Fitting a nanobody to the helix and strand edge of YgiN

How do you cover a greasy patch ringed with charges? On the bacterial quinol monooxygenase YgiN, this site sets a helix beside a strand, mixing hydrophobic side chains with exposed backbone, arginines and glutamates. All structures and binding outcomes here are computed, not measured.

The target: MIRVLIERQFVEGMREELERVVREVIQEAVRAPGYLSGEILRDVEDNNHFVVISNWRSLEHWDAWYASDARRRVMACVEPMLQEPEHITVAEPV

The starting nanobody: EVQLVESGGGLVQPGGSLRLSCAASGFPIGDYFMAWFRQAPGKEREFVAESDYGEKPDYGASVVGRFTMSRDDSKNTVYLQMNSLRAEDTAVYYCAAFLFDLLFGFDLYWGQGTLVTVSS

Predicted complex (target, then binder):
Amino acid sequence: MIRVLIERQFVEGMREELERVVREVIQEAVRAPGYLSGEILRDVEDNNHFVVISNWRSLEHWDAWYASDARRRVMACVEPMLQEPEHITVAEPV
Amino acid sequence: EVQLVESGGGLVQPGGSLRLSCAASGFPIGDYFMAWFRQAPGKEREFVAESDYGEKPDYGASVVGRFTMSRDDSKNTVYLQMNSLRAEDTAVYYCAAFLFDLLFGFDLYWGQGTLVTVSS
């Protein structure tokens, strides 16, 4: 099992569009082989800074999702809303 | 407190039909995306069907045209009508529910599954 942390810094505004595109990402991620669970957290000091946590059965499953056409399609909707590229940390339990 | 309980699984012959139910408690399904997944022995979990409010359900390529998903919000229940069943449809079928909202966050719940066996 591996855990993936993604930090996203969104532009201000566009709340309804943000909800819509994030729901689409969730729909595709939940369908991906090896997806186990996840959380979406908001920085208490910055309403536009989000931490996404997802758990995957293996690194190979995460790599397949990361490279998938499904992910590329939904991330094309997310990327214009980011102030900077997302930061991804792929970790395993200690 | 949240539960999804699948029922209606069983043994059925190829070409037969079966109707699965998923009864939800602890939350109103009207606020959630509801979905069916399945997992055959030794295989990855496979997407079967998904429904959100007011939209036509979406189906996995392997079942489109044969399976129909529906919701009954008054009974807090979703259904999967499975027609023209094949041996390849043998699996444990799972109900799932998710919600994402900036106010309420992200929830994802799974049922315990119901076994469907398609065999002569």
């Amino acid at each position: 099992m591996i855990r993936v942390l993604i930090e996203r810094q969104f532009v201000e505004g566009m709340r309804e569009e943000l909800e819509r595109v994030v729901r689409e990402v969730i729909q595709e991620a939940v369908r991906a082989p090896g997806y186990l669970s996840g959380e979406i957290l908001r920085d208490v000091e910055d309403n536009n800074h989000f931490v996404v946590i997802s758990n995957w059965r293996s690194l190979e499953h995460w790599d397949a999702w990361y490279a998938s056409d499904a992910r590329r399609r939904v991330m094309a909707c997310v990327e214009p809303m980011l102030q900077e590229p997302e930061h991804i940390t792929v970790a395993e339990p200690v | 407190e949240v539960q999804l309980v699948e029922s209606g699984g069983g043994l059925v012959q190829p070409g037969g039909s079966l109707r699965l139910s998923c009864a939800a408690s602890g939350f109103p399904i009207g606020d959630y995306f509801m979905a069916w997944f399945r997992q055959a022995p030794g295989k990855e979990r496979e997407f079967v069907a998904e429904s959100d409010y007011g939209e036509k359900p979406d189906y996995g390529a392997s079942v489109v045209g044969r399976f129909t998903m529906s919701r009954d919000d008054s009974k807090n229940t979703v259904y999967l009508q499975m027609n023209s069943l094949r041996a390849e449809d043998t699996a444990v079928y799972y109900c799932a529910a998710f919600l994402f909202d900036l106010l309420f966050g992200f929830d994802l719940y799974w049922g315990q599954g119901t076994l469907v066996t398609v065999s002569s």

Numbering runs sequentially along each chain, without an antibody scheme. Mutations are always in the binder. Each round is compared with the reference, the best design so far.

Problem: Pro28→Thr + Asp101→Thr + Phe106→Tyr. Pro28, in CDR1, has no steady contact. In CDR3, Asp101 sits near the target's like-charged Glu19, and Phe106 covers target Ile26 and Gly38 through Ile40. Keep or toss?

Solution: Toss; predicted binding worsens sharply. Thr101 meets target Glu19 and Tyr106 hydrogen-bonds to target Tyr35, while the binder's Phe33 and Trp110 lose some packing. The contacts hardly explain so large a drop.

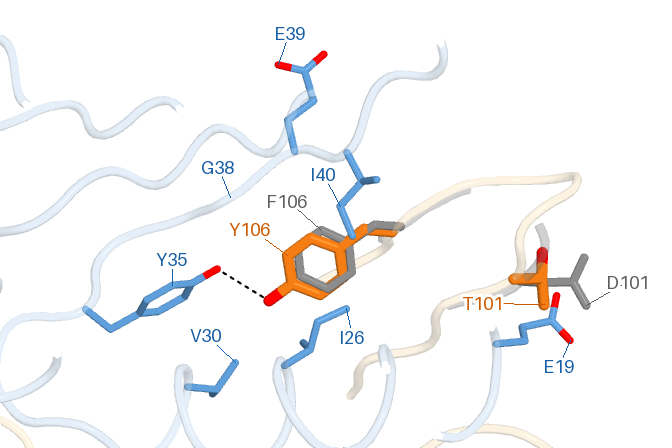
Phe106→Tyr and Asp101→Thr, old side chains gray and new orange, with target residues including Glu19 and Tyr35 in blue. The close-ups each come from a single predicted structure, whose polar contacts are dashed; the discussion ignores those that don't recur across predictions.

Problem: Consider Pro28→Thr + Phe98→Tyr + Asp101→Thr. Pro28 is idle, CDR3's Phe98 lies on target Ile26 and Gln27, and Asp101 faces target Glu19. Does this raise, lower or preserve predicted binding?

Solution: It raises it, giving a new reference. Tyr98 keeps the ring's contacts, and Thr101 only grazes target Glu19. Relieving charge repulsion may help, though round 1 shows that is no guarantee.

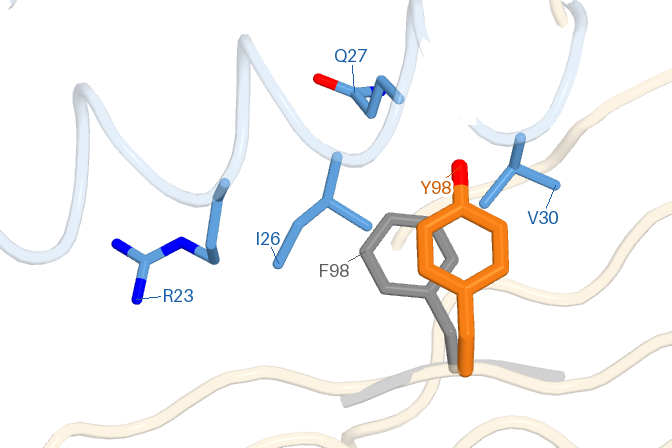
Phe98→Tyr beside target Ile26, Gln27 and Val30.

Problem: Phe33, in CDR1, rests on target Arg23 and Gln27, CDR2's Pro57 is idle, and Phe106 covers target Ile26, Gly38 and Ile40. Does Phe33→Thr + Pro57→Leu + Phe106→Tyr stick better?

Solution: No, modelled binding stays roughly level, so the reference stands. Thr33 hydrogen-bonds to target Gln27, and Tyr106 to target Tyr35 and the Gly38 backbone. The binder's Glu50 loses its own bond to Gln27, so gains and losses may cancel.

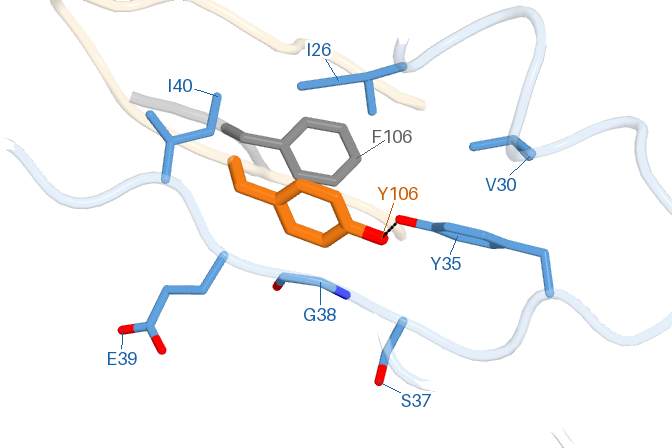
Phe106→Tyr with target Tyr35 and Ser37 through Ile40.

Problem: In CDR3, Leu103 brushes target Glu19 and Phe104 has no steady partner. True or false: Leu103→Glu + Phe104→Gln would outperform the reference.

Solution: True, in the prediction, and both carry forward. Neither gains a contact, but neighbouring Leu102 reaches target Leu18. Polar side chains may suit these apparently exposed positions.

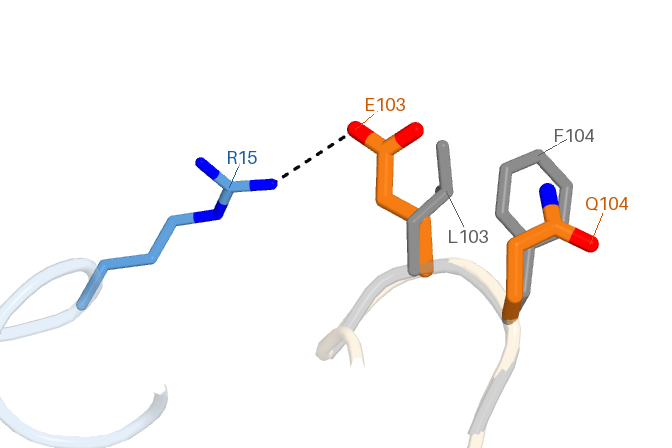
Leu103→Glu and Phe104→Gln with target Arg15.

Problem: Phe33 touches target Arg23 and Gln27, and Tyr98 touches target Ile26 and Gln27. Is Phe33→Tyr + Tyr98→Asn likely to gain or lose affinity?

Solution: It is predicted to lose, and is dropped. Tyr33 retains only target Gln27. Asn98 hydrogen-bonds to Gln27 and the target's Arg23 backbone but leaves Ile26. Polar bonds may be poor compensation for a ring on that hydrophobic side chain.

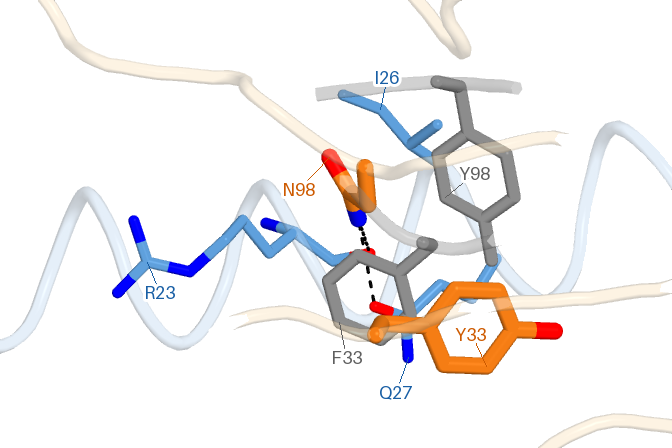
Tyr98→Asn and Phe33→Tyr with target Arg23, Ile26 and Gln27.

Problem: Phe33 and Phe106 sit as before, and CDR3's Leu108 skims target Tyr35 and Leu36. After Phe33→His + Phe106→Tyr + Leu108→Tyr, does binding go down?

Solution: Yes, computed binding falls, and the reference stays. Tyr106 bonds to target Tyr35, and Tyr108 lies against target Val30, Tyr35 and Ser37. His33 barely reaches the helix, but the contacts single out no culprit.

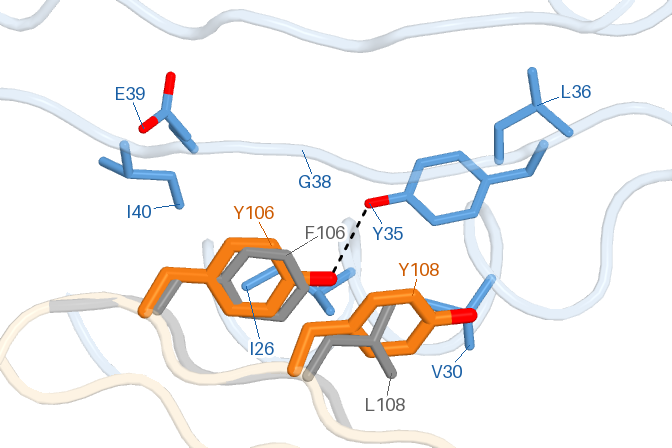
Phe106→Tyr and Leu108→Tyr around target Val30 and Tyr35.

Problem: Tyr98→Thr + Phe106→Leu replaces two rings that share target Ile26. Keep or toss?

Solution: Toss; predicted binding is far worse. Thr98 makes no steady contact, and Leu106 holds Ile26 but loses target Gly38 and Ile40. The smaller pair probably leaves the patch underfilled.

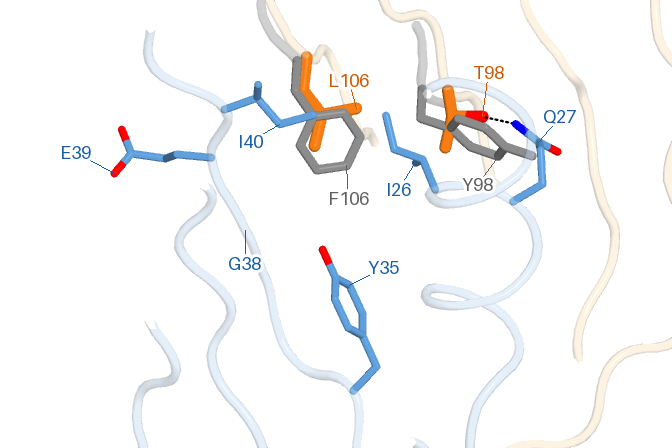
Phe106→Leu and Tyr98→Thr with target Ile26, Gln27 and Ile40.

Problem: Consider Leu102→Phe + Phe106→Leu. Leu102 nestles among target Arg15, Leu18, Glu19 and Phe50, while Phe106 spans helix and strand. Which way does binding move?

Solution: Down, in the model, so neither stays. Phe102 finds no new partners, and Leu106 trades target Gly38 for Glu39. A branched chain may cover the strand less well than a flat ring, though Phe102 could also contribute.

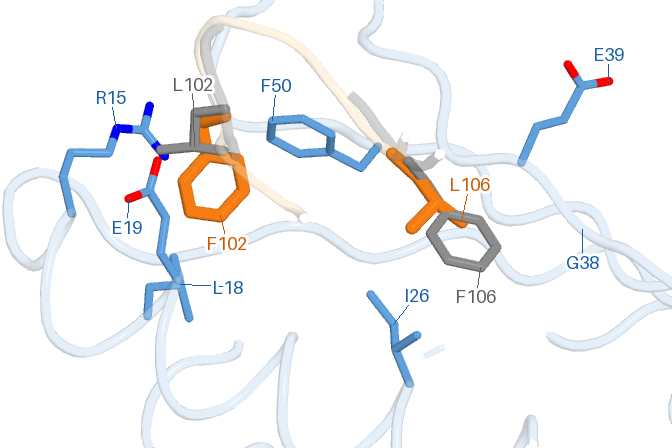
Leu102→Phe and Phe106→Leu with target Leu18, Ile26 and Phe50.

Problem: Pro57 and CDR3's Leu99 lack steady contacts, and Phe106 covers target Ile26, Gly38 and Ile40. Does Pro57→Leu + Leu99→Ser + Phe106→Tyr stick better?

Solution: Yes, predicted binding improves, and this becomes the reference. Tyr106 adds target Glu39 and a hydrogen bond to target Tyr35, while the binder's Tyr53 engages target Arg23. Leu57 and Ser99 remain uninvolved. Tyr106 also appeared in a tie and two losses, so context seems to matter.

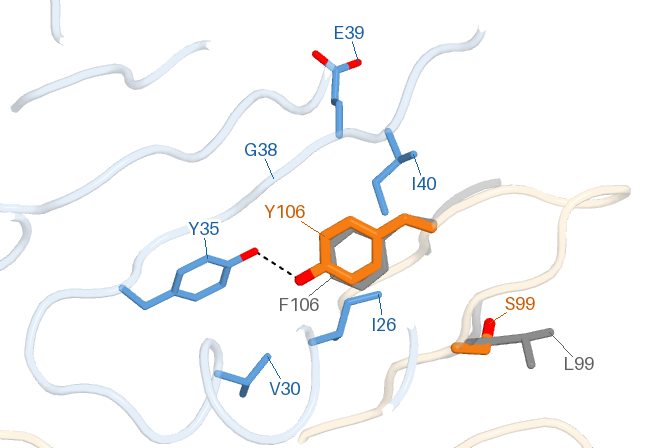
Phe106→Tyr and Leu99→Ser with target Ile26, Tyr35 and Glu39.

Problem: Phe33 now leans only on target Arg23, and CDR2's Lys56 is idle. True or false: Phe33→Thr + Lys56→Ile would outperform the reference.

Solution: False; a tie is predicted, and nothing changes. Ile56 finds no partner. Thr33 takes over the hydrogen bond to target Gln27 from the binder's Glu50, plausibly an even trade.

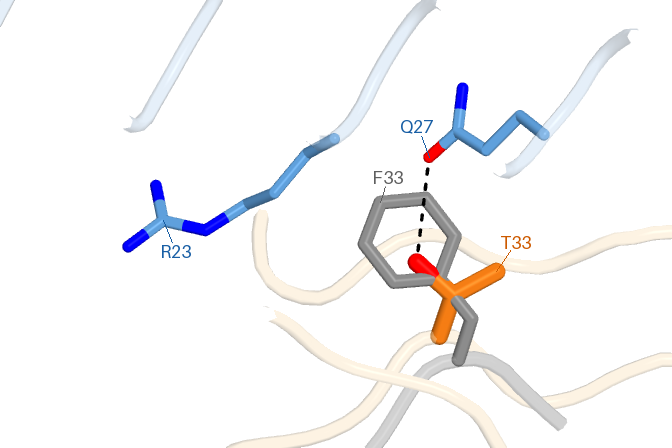
Phe33→Thr with target Arg23 and Gln27.

Problem: Phe33 and CDR2's Tyr53 both touch target Arg23, the latter with a hydrogen bond, and Leu108 now touches target Val30. Would Phe33→Thr + Tyr53→Thr + Leu108→Asp gain or lose affinity?

Solution: It is expected to lose, and is set aside. Thr33 bonds to target Gln27, Thr53 disengages, and Asp108 merely skims the strand. Abandoning Arg23 and putting charge near hydrophobic Val30 could both cost.

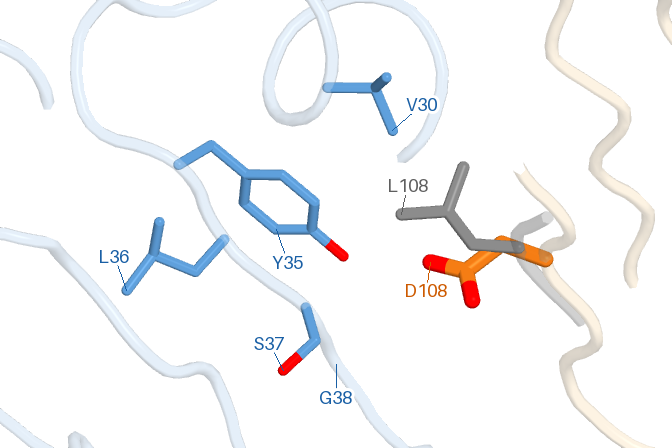
Leu108→Asp with target Val30 and Tyr35 through Gly38.

Problem: Phe33 rests on target Arg23, and CDR2's Glu55 has no steady contact. After Phe33→Thr + Glu55→Ser, does binding go down?

Solution: No, predicted binding stays about level, and the reference holds. Thr33 only brushes target Gln27 and Ser55 is idle, suggesting that the ring at 33 is dispensable.

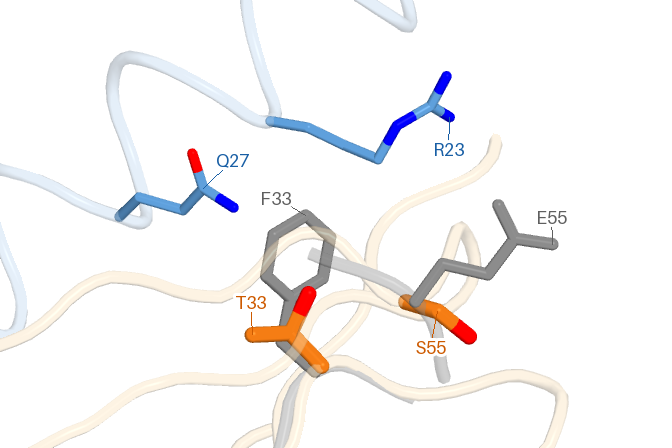
Phe33→Thr and Glu55→Ser with target Arg23 and Gln27.

Problem: Phe33→Thr + Asp107→Lys changes the ring on target Arg23 and a CDR3 acid with no steady partner. Keep or toss?

Solution: Keep; predicted binding improves, making this the reference. Thr33 bonds to target Gln27, and Tyr98 reaches target Val30. Both also happened in round 10's tie, which points toward Lys107, though it has no steady contact to explain the gain.

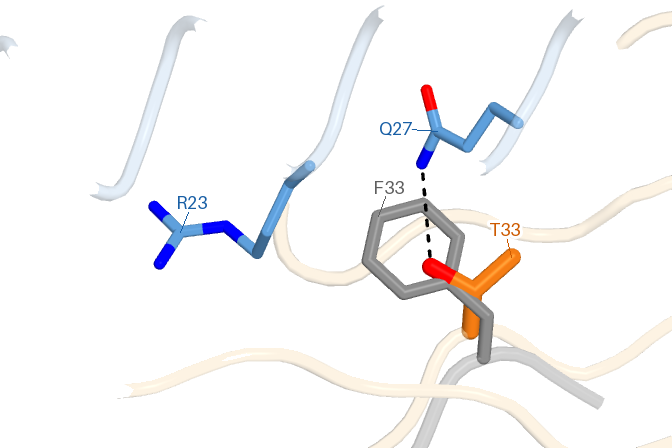
Phe33→Thr beside target Arg23 and Gln27.

Problem: Consider Glu50→Ile + Thr101→Asn + Tyr106→Val. Glu50, in CDR2, forms a salt bridge with target Arg31, Thr101 grazes target Glu19, and Tyr106 spans helix and strand. What happens to binding?

Solution: The prediction drops steeply, and the variant is discarded. No reliable bound arrangement emerges, so new contacts are unknown. Removing a salt bridge and a central ring together is a plausible cause.

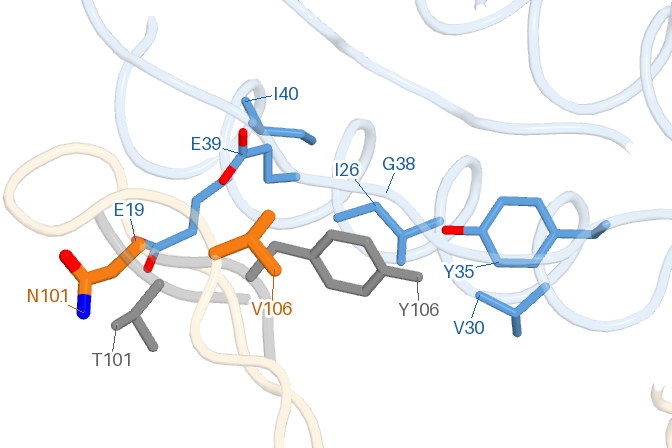
Tyr106→Val and Thr101→Asn with target Glu19, Ile26 and Tyr35.

Problem: Tyr53 now barely reaches target Arg23, while Tyr106 covers target Ile26 and Gly38 through Ile40 and bonds to Tyr35. Does Tyr53→Leu + Tyr106→His stick better?

Solution: No, modelled binding is much worse, so the reference stays. Leu53 rests on Arg23. His106 keeps the hydrogen bond but loses target Glu39 and Ile40, suggesting that coverage matters more than that bond.

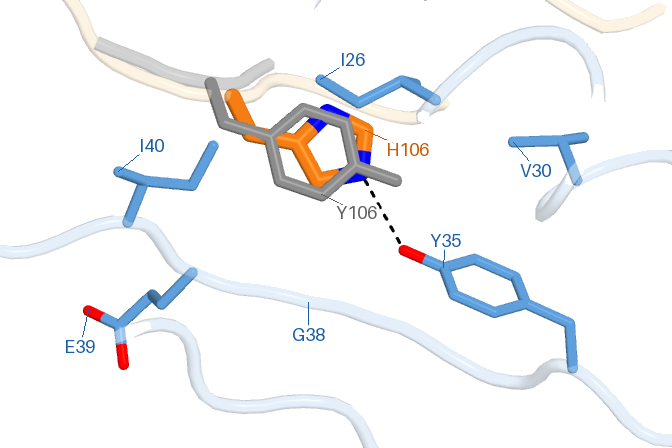
Tyr106→His with target Tyr35, Glu39 and Ile40.

Problem: Tyr53 skims target Arg23, Leu102 sits against target Leu18 and Phe50, and Tyr106 covers target Ile26 and Ile40. True or false: Tyr53→Lys + Leu102→Asn + Tyr106→Asp would outperform the reference.

Solution: False; it is predicted to fall far short, with no trustworthy placement on the target, and is dropped. Two hydrophobic anchors turn polar, which probably suits neither patch.

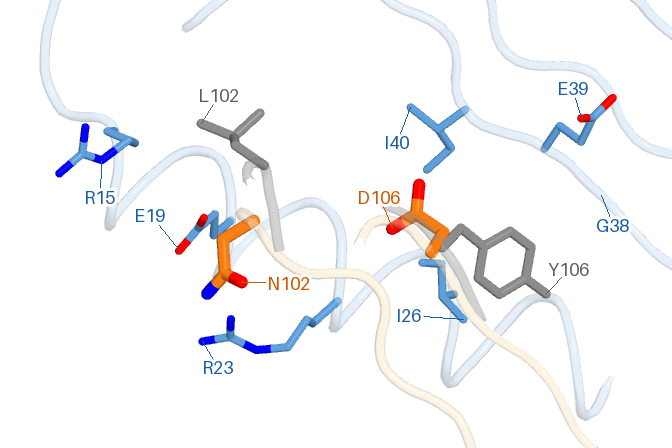
Tyr106→Asp and Leu102→Asn, laid onto the reference's pose, with target Arg15, Ile26 and Ile40.

Problem: Glu50 and Asp58, both in CDR2, pair with target Arg31, and Leu108 skims the strand. Would Glu50→Gly + Asp58→Gly + Leu108→Ile gain or lose affinity?

Solution: A large loss is predicted, leaving the reference in place. Ile108 meets target Val30, but neither glycine makes steady contact. Losing both salt bridges is the likeliest reason.

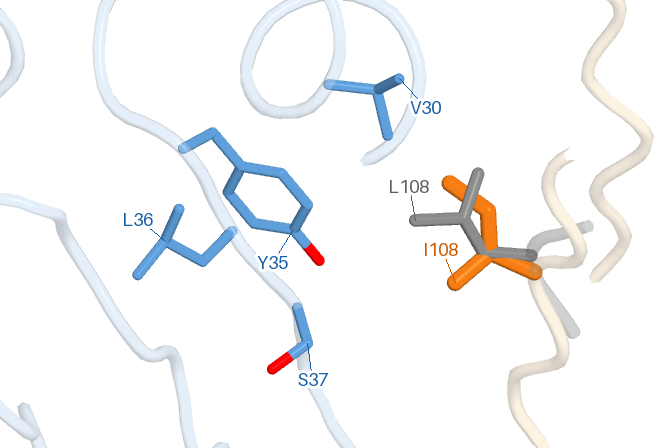
Leu108→Ile with target Val30 and Tyr35 through Ser37.

Problem: Tyr53 brushes target Arg23, Leu102 reaches target Leu18 and Phe50, and Tyr106 covers target Ile26 and the strand. After Tyr53→Glu + Leu102→Val + Tyr106→Thr, does binding go down?

Solution: Yes, computed binding falls a long way, and none is kept. Glu53 gains a salt bridge to Arg23, but Val102 loses Leu18 and Phe50, and Thr106 offers only a hydrogen bond to the target's Ile40 backbone. The lost packing probably outweighs these polar gains.

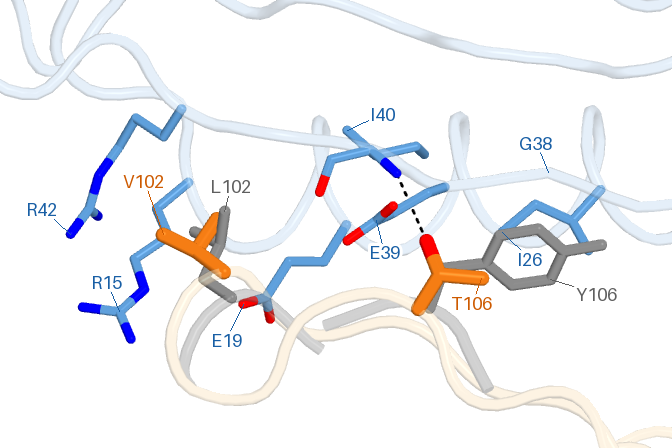
Leu102→Val and Tyr106→Thr with target Arg15, Glu19, Ile26 and Ile40.

The best design comes from round 13 and accumulates the mutations of rounds 2, 4, 9 and 13. It is predicted to bind far better than the start, with a confidently modelled interface.

Its sequence: EVQLVESGGGLVQPGGSLRLSCAASGFTIGDYTMAWFRQAPGKEREFVAESDYGEKLDYGASVVGRFTMSRDDSKNTVYLQMNSLRAEDTAVYYCAAYSFTLEQGYKLYWGQGTLVTVSS

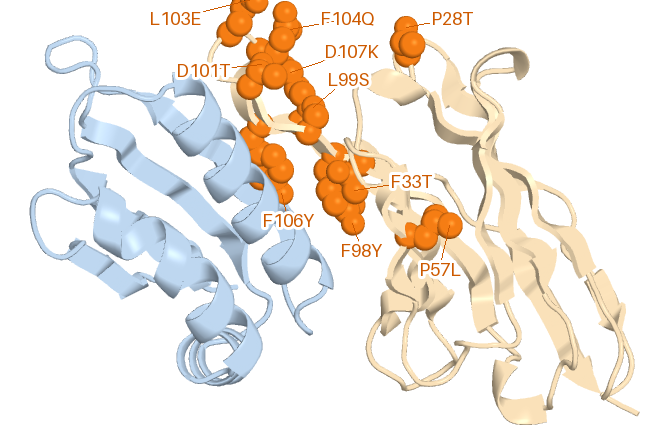
The final complex, target pale blue and binder pale orange, with side chains that differ from the start as orange spheres.

What does this target want? The predictions favor aromatic rings at binder positions 98 and 106, which join the unmutated Phe100 around target Ile26, with Tyr106 also bonding to target Tyr35. They favor leucine at 102, against target Leu18 and Phe50, and acids at 50 and 58 facing target Arg31. The untested framework residues Phe37, Glu44, Arg45, Phe47 and Trp110 hold the helix end and following loop. Position 33 tolerates threonine, and the best design is polar at 99, 101, 103 and 104, with lysine at 107.

Since mutations always came in groups, individual credit is inferred. Still, the predictions argue against shrinking the side chains at 98, 102 and 106, stripping the acids from target Arg31, or trading hydrophobic coverage for extra hydrogen bonds.